# Side-chain swaps in a minibinder against a Flavobacterium PsbP C-terminal domain-containing protein

The target is a PsbP C-terminal domain-containing protein from Flavobacterium.

Target sequence: MKKTLIALLLLLSVSSAFAQKIYNNKAFGFTIEIPQTWWEDNRDGFPAHIEVSDAERRKILDDSRSVFLTLFYDRETIKEGGNYTPKMQFNVAGNSEKDPKKLLKATEKNAEALKKYQLDFKFVQKPKQIEISGIKSVYYIATYSMMVNGKNTTIRTYTYVIPYKNYVFHLNFTDEIKGKDRSKEFEAAVKTIKVG

Starting minibinder sequence: MDLKEIIKAIKENTLSARELEKEFKKLKKKVKKEIKEAKKKKDKKKVKEYQEKLNDILDNFAMFKLNFPSETDADRQ

Predicted starting complex, target first:
């Protein structure tokens, strides 16, 4: 009994140490927990609190093909003199593909096309199927080179593609290879995702 | 800028994300105007040509927005 109570109290303590805030987008049906120290930059982002019908979403995506929702970034990096600020960016894109195997192939094709835009593009984790919020989704990790503040910088992107209705949530999380590895922080956030 | 110039600027990181978005929007607007004018002249060949060009612009713009983080205040250092 004492050990069970101590274990319960430790579980509660750990939960309190992970101070989190919630991003909720009602327009497209997306919820994720964000670390408290990360800041939101939603300039030109689609308003999160607007109710949008299925027909309105279809028109928006037909017109623009993709919609920027918001961006979170780790403000502590700039205080510590970091060169590249880690980011969690949320977008939506049109999608007519219902078959998870075809979504995987489409994601592979789109990721290969990034070589046109991204110097030294290389997969760390080739696109593979994973489950997010009970949904068969696609995940990959890649690196590329970019000049950031005059320094040749290797950026690592963690990409999640989550199908829902006639669209996908396209999440692009980035950190710098030579900086603090954010992979566990990103994985923790992804585990909190709710769609719908 | 035309699409090839925009893609080169992305790859070489010679323009900010905001400047690139502005160039994409400007190119999109230009091609939409060309489509409207070609339709007025009933030039089916030009309408098809400019529609394909617009689709290419939209595809590249979507790829850019999905895969390149937006500029933050931290990035202006």
């Amino acid at each position: 009994m004492k050990k069970t109570l101590i274990a319960l109290l430790l579980l509660l303590s750990v939960s309190s140490a992970f101070a989190q805030k919630i991003y909720n987008n009602k327009a497209f049906g997306f919820t994720i927990e964000i670390p408290q120290t990360w800041w939101e930059d939603n300039r030109d982002g689609f308003p999160a609190h607007i109710e949008v019908s299925d027909a309105e979403r279809r028109k928006i995506l037909d017109d623009s093909r993709s919609v920027f929702l918001t961006l979170f970034y780790d403000r502590e990096t700039i205080k510590e003199g970091g060169n590249y600020t880690p980011k969690m960016q949320f977008n939506v894109a049109g999608n007519s593909e219902k078959d998870p195997k075809k979504l995987l192939k489409a994601t592979e094709k789109n990721a290969e096309a990034l070589k046109k835009y991204q110097l030294d593009f290389k997969f760390v984790q080739k696109p593979k199927q994973i489950e997010i919020s009970g949904i068969k989704s696609v995940y990959y990790i890649a690196t590329y080179s970019m000049m950031v503040n005059g320094k040749n910088t290797t950026i690592r992107t963690y990409t999640y593609v989550i199908p829902y209705k006639n669209y996908v949530f396209h999440l692009n999380f980035t950190d710098e290879i030579k900086g603090k590895d954010r992979s566990k922080e990103f994985e923790a956030a992804v585990k909190t995702i709710k769609v719908g | 800028m035309d699409l090839k110039e925009i893609i080169k600027a992305i790859k070489e990181n010679t323009l900010s994300a905001r400047e690139l978005e502005k160039e994409f929007k400007k190119l999109k607007k230009k091609v939409k105007k060309e489509i409207k004018e070609a339709k007025k002249k009933k030039d089916k060949k030009k309408v098809k040509e400019y529609q394909e060009k617009l689709n290419d612009i939209l595809d590249n713009f979507a790829m850019f927005k999905l895969n390149f983080p937006s500029e933050t205040d931290a990035d202006r250092q």

Every structure and outcome described here is a computational prediction, and no binding has been measured.

## 1. I10V + A62P

With I10V + A62P, the modelled interface deteriorates relative to the starting design. In the binder's first helix, Val10 touches target Tyr117 as isoleucine does, although Ile7 loses target Lys116. In the third helix, Pro62 presses against target Arg65 and Ser66, which alanine only grazes. Proline lacks a backbone NH and may strain the helix, but this round cannot separate the two swaps.

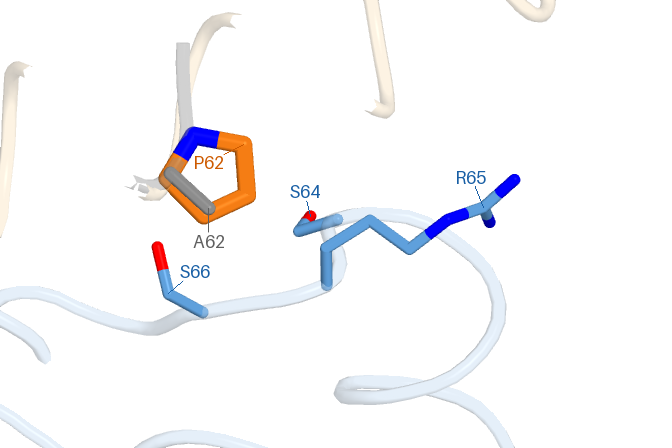
A62P is shown near target Ser64, Arg65 and Ser66, with the old side chain gray, the new one orange and target residues blue. In every panel, a dashed line is a polar contact in that particular model; only those that persist from model to model count as bonds in the text.

## 2. T72W

T72W is predicted to be harmful. In the binder's C-terminal loop, Thr72 lies against target Leu71 and Tyr73. Tryptophan keeps Tyr73 and reaches Ile78 and Thr85, but gives up Leu71. The bulky ring may fit less well than the compact threonine, despite its wider reach. The starting design remains the best design so far.

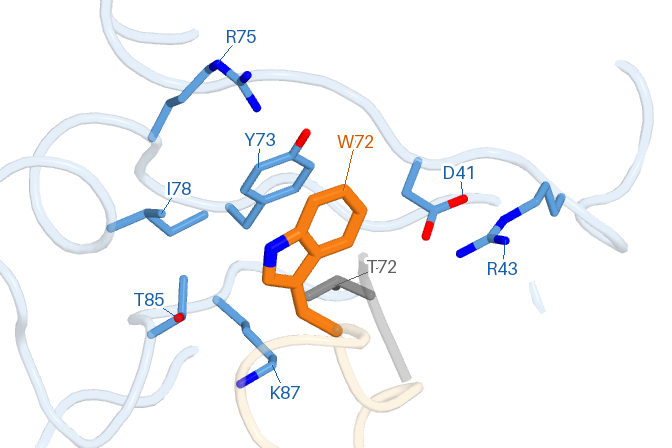
T72W is shown with nearby target residues, including Tyr73, Ile78 and Thr85.

## 3. K65R

K65R makes the modelled interaction stronger. Binder Lys65, in the third helix, contributes only a backbone hydrogen bond to target Gln89. Arginine keeps that bond, adds a backbone bond to Asn91, lies along target Ser66, Val67 and Phe68, and hydrogen-bonds to Ser66, including its backbone. Since the charge is unchanged, the gain probably comes from the flat guanidinium group, which can both cover a surface and donate hydrogen bonds. This variant becomes the best design so far.

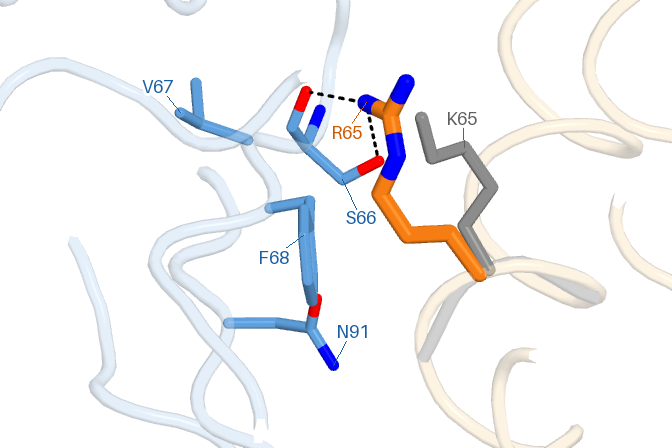
K65R is shown with target Ser66, Val67, Phe68 and Asn91.

## 4. F68Y

After F68Y, the modelled interface deteriorates sharply. Binder Phe68, just beyond the third helix, rests against target Tyr117 and Gln118. Tyrosine leaves both and only brushes Lys87, while binder Arg65 loses target Val67 and binder Ala74 loses target Thr85. The site seems to have little tolerance for a polar group on the ring, and the disturbance spreads along the binder. The swap is dropped.

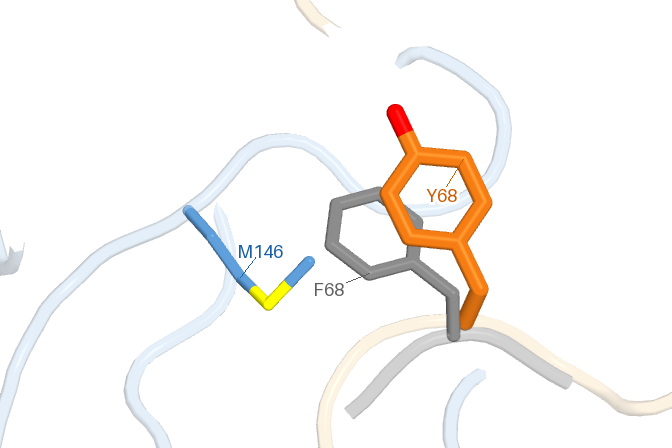
F68Y is shown near target Met146, with the old binder superimposed on the new pose.

## 5. K11N

The modelled interaction gets weaker with K11N. Lys11, in the binder's first helix, leans on target Tyr117, whereas asparagine scarcely reaches Lys116 and Tyr117. A salt bridge from binder Arg18 to target Asp44 also disappears. Lysine's long hydrocarbon stem probably covers the aromatic ring in a way that a short amide cannot, and Lys11 is retained.

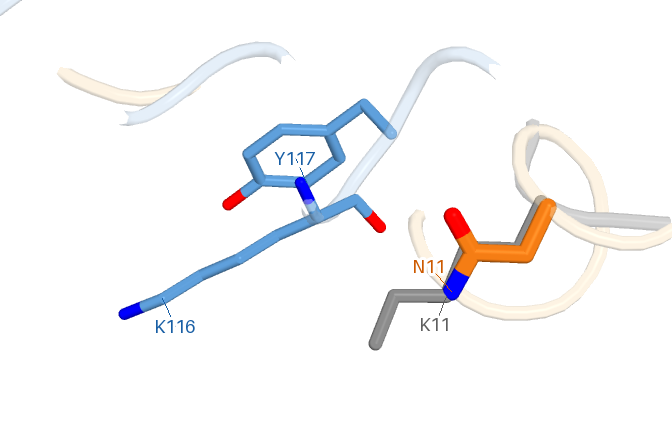
K11N is shown beside target Lys116 and Tyr117.

## 6. L66W + P69R

L66W + P69R is predicted to be very harmful. In the best design so far, binder Leu66 sits against target Asn91, Ala93 and His170, and loop residue Pro69 touches target Lys87. The variant cannot be placed reliably on the target, so its contacts are unknown. Tryptophan might crowd the leucine's site, or arginine might loosen the loop and repel Lys87. Neither swap can be blamed alone, and neither is kept.

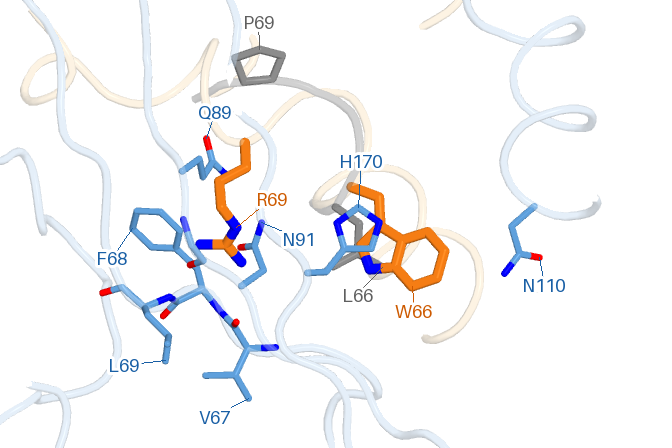
The L66W + P69R variant is superimposed on the earlier design's pose, among target residues including Gln89, Asn91 and His170.

## 7. D59N + D73E

D59N + D73E leaves the modelled interface about as good as before. In the binder's third helix, the salt bridge from Asp59 to target Arg65 becomes a hydrogen bond from asparagine. In the loop, Asp73 only skims target Arg43, while the longer glutamate forms a salt bridge with target Arg75. The changes may offset each other, or both may matter little. The K65R design stays in place.

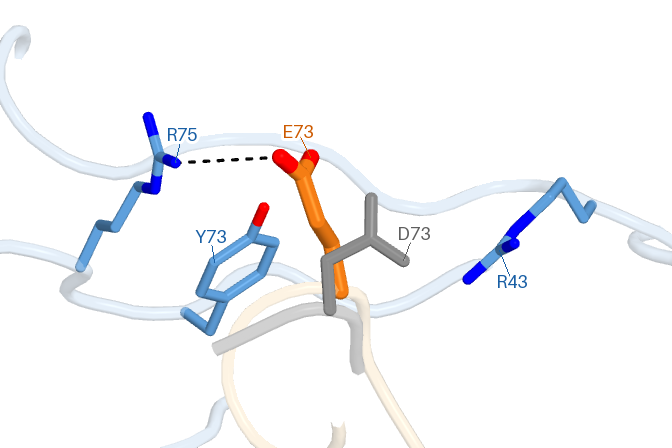
D73E is shown with target Arg43, Tyr73 and Arg75.

## 8. A62Q

A62Q is predicted to be harmless, but brings no clear gain. Binder Ala62 makes only glancing contact with target Arg65 and Ser66, while glutamine hydrogen-bonds to the backbone of that arginine. There appears to be room for a longer side chain, though the new bond may merely replace one made with water. The swap is not carried forward.

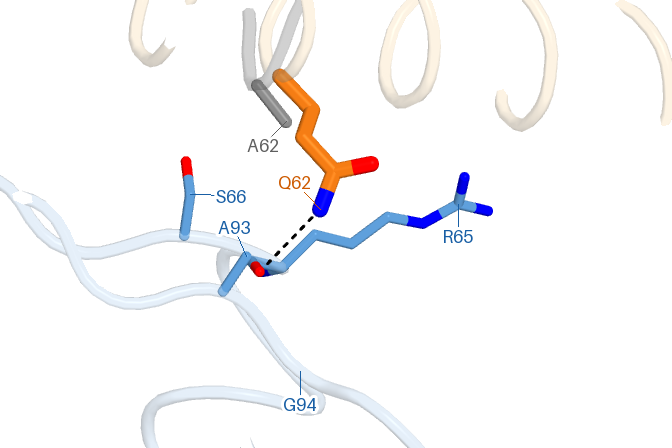
A62Q is shown with target Arg65, Ser66, Ala93 and Gly94.

## 9. L66E

L66E weakens the modelled interaction. Like leucine, glutamate touches target Asn91 and His170 and keeps a backbone hydrogen bond to Asn172, but it loses Ala93. The neighbouring binder Arg65 also gives up a hydrogen bond to target Ser66 and its contacts with target Val67 and Phe68. A charged group probably suits this site less well than a medium-sized nonpolar one, and unsettles the arginine beside it. Leucine stays.

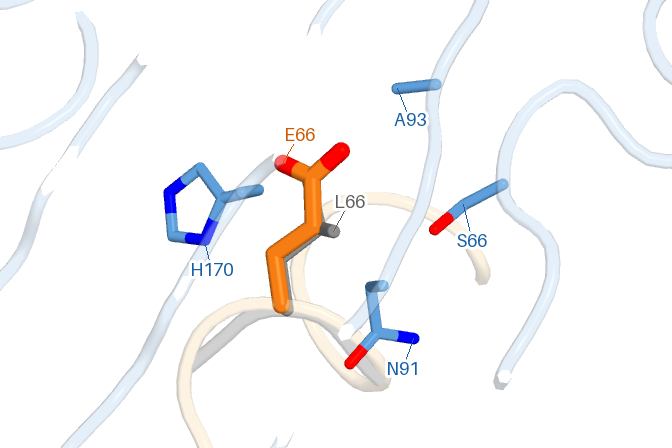
L66E is shown with target Ser66, Asn91, Ala93 and His170.

## 10. K25P

K25P has no appreciable effect on the modelled interface. Position 25 lies in the binder's second helix, and neither lysine nor proline holds a lasting contact with the target, which probably explains the indifference. Proline could still destabilise the helix, so the result says little about the fold. The swap is not adopted.

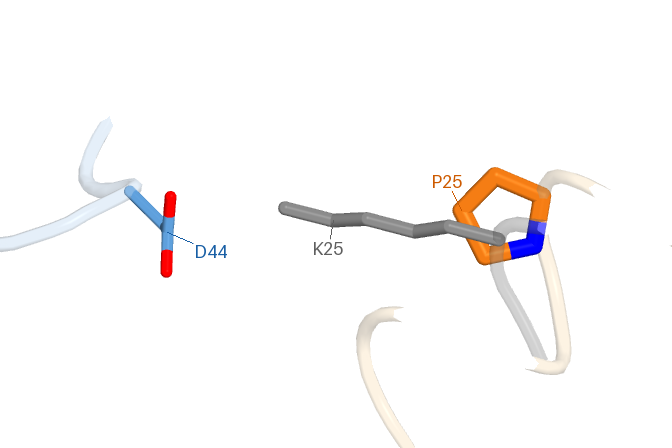
K25P is shown near target Asp44.

## 11. N13Q + S70K

The modelled interface improves with N13Q + S70K. In the loop after the binder's first helix, Asn13 hydrogen-bonds to the backbone of target Met147, and the longer glutamine reaches the backbone of Ser145 as well. In the C-terminal loop, Lys70 keeps serine's backbone bond to target Gln89 and lays its side chain against target Phe68 and Gln89. Binder Leu66 and Pro69 also gain contacts with target Ser66 and Tyr84, respectively.

Extra reach plausibly helps at either position, but the credit belongs to the pair. Both swaps join K65R in the best design so far.

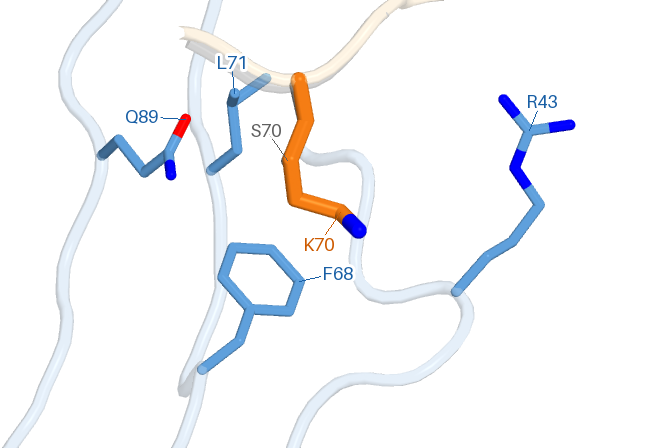
S70K is shown with target Arg43, Phe68, Leu71 and Gln89.

## 12. I10L + D75N

With I10L + D75N, the modelled interaction is essentially unchanged. At binder position 10, leucine makes the same marginal contact with target Tyr117 as isoleucine. Near the binder's C-terminus, Asp75 has a hydrogen bond to target Thr85 and a salt bridge with Lys87, both of which asparagine loses. The contacts do not explain why this costs so little. Neither swap is retained.

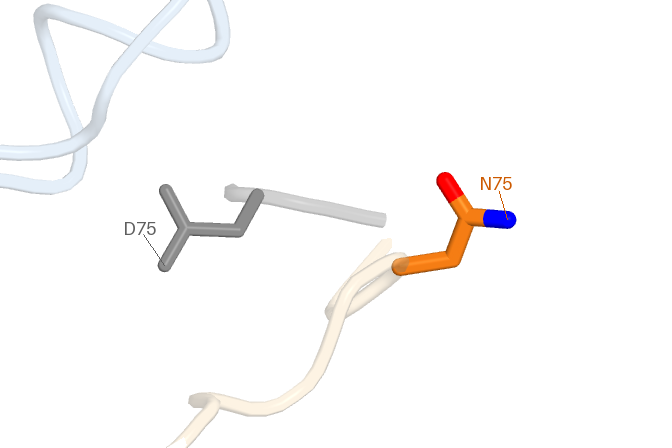
D75N is shown with the old binder superimposed on the new pose and no target residue close enough to draw.

## 13. I35V

I35V is predicted to be neutral. Neither isoleucine nor valine engages the target from this position in the binder's second helix, so removing a methyl group plausibly matters little. The contacts of binder Leu66 with target Ser66 and of binder Pro69 with target Tyr84 lapse without evident cost. The best design so far is unchanged.

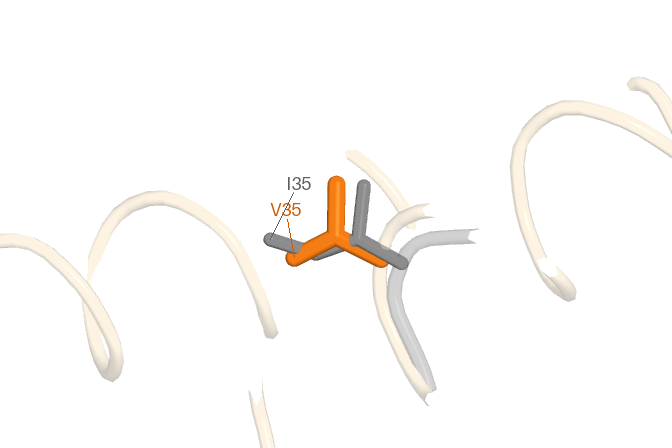
I35V is shown with no target residue close enough to draw.

## 14. L58I + F68H

L58I + F68H makes the modelled interaction weaker. In the binder's third helix, Ile58 keeps leucine's contact with target Arg65 and adds Ser64. Binder His68 leaves phenylalanine's site on target Tyr117 and Gln118, and makes a backbone hydrogen bond to Gln89. The binder's first helix gains contacts, but its Lys28 and Asn55 lose hydrogen bonds to target Ser64 and Arg65, respectively.

As with F68Y, a more polar ring abandons the site, which makes histidine a likely cause, although L58I may contribute. Both swaps are dropped.

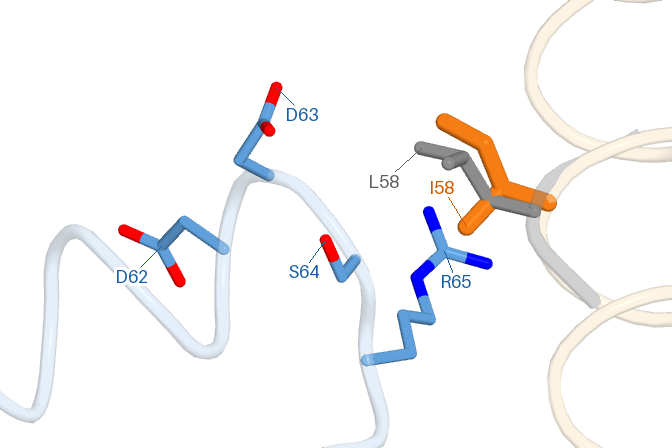
L58I is shown with target Asp62, Asp63, Ser64 and Arg65.

## 15. D75N

On its own, D75N makes no clear difference to the modelled interface. Binder Asn75 again loses aspartate's bonds to target Thr85 and Lys87, and only brushes Ile78. With no accompanying swap to compensate, the result suggests that these bonds contribute little, perhaps because the end of the chain is mobile and exposed to water. Asp75 remains.

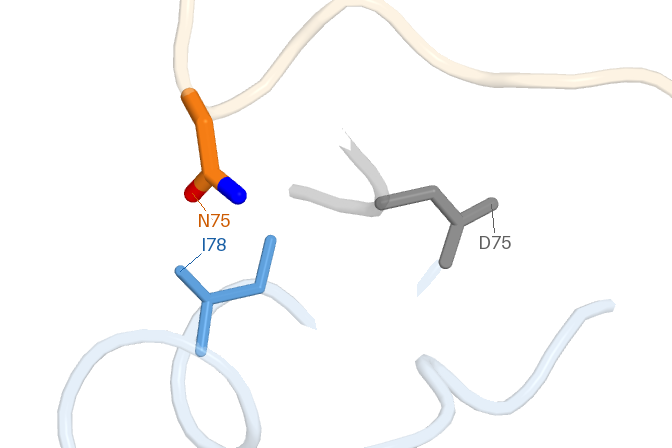
D75N is shown near target Ile78, with the old binder superimposed on the new pose.

## The final design and what the target favors

The best design overall carries N13Q + K65R + S70K. Its interface is confidently predicted and is much better in the models than that of the starting design.

Final minibinder sequence: MDLKEIIKAIKEQTLSARELEKEFKKLKKKVKKEIKEAKKKKDKKKVKEYQEKLNDILDNFAMFRLNFPKETDADRQ

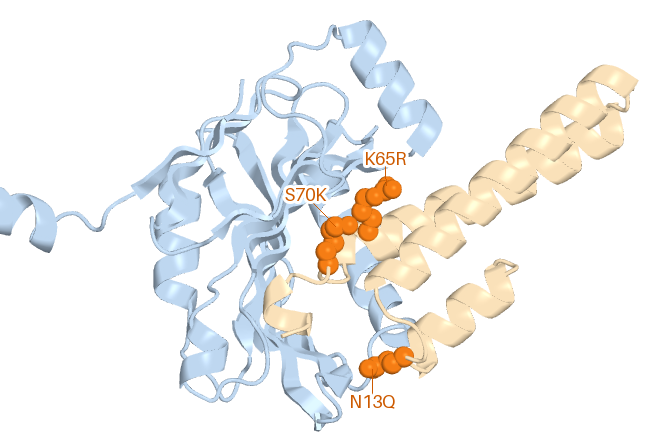
The final complex is shown with the target pale blue, the binder pale orange and the side chains that differ from the start as orange spheres.

The predictions favor an interface centred on the end of the binder's third helix and the loop that follows. Binder position 65 does better with arginine than lysine, lying along target residues 66 to 68. Position 66 suits leucine, against target Asn91, Ala93 and His170. Position 68 suits the nonpolar ring of phenylalanine, against target Tyr117 and Gln118, and a long side chain at position 11 also covers Tyr117. Gln13 and Lys70 are favored as a pair, the first bonding to the target backbone at Ser145 and Met147, the second resting on target Phe68 and Gln89.

The models argue against tyrosine at binder position 68, glutamate at 66, asparagine at 11 and tryptophan at 72. They also disfavor I10V + A62P, L58I + F68H and especially L66W + P69R, though only as combinations. Positions 25, 35 and 75 tolerate the swaps tried, as does 62 with glutamine. On this target, a well-fitted side chain in the central patch appears to count for more than a salt bridge at the edge.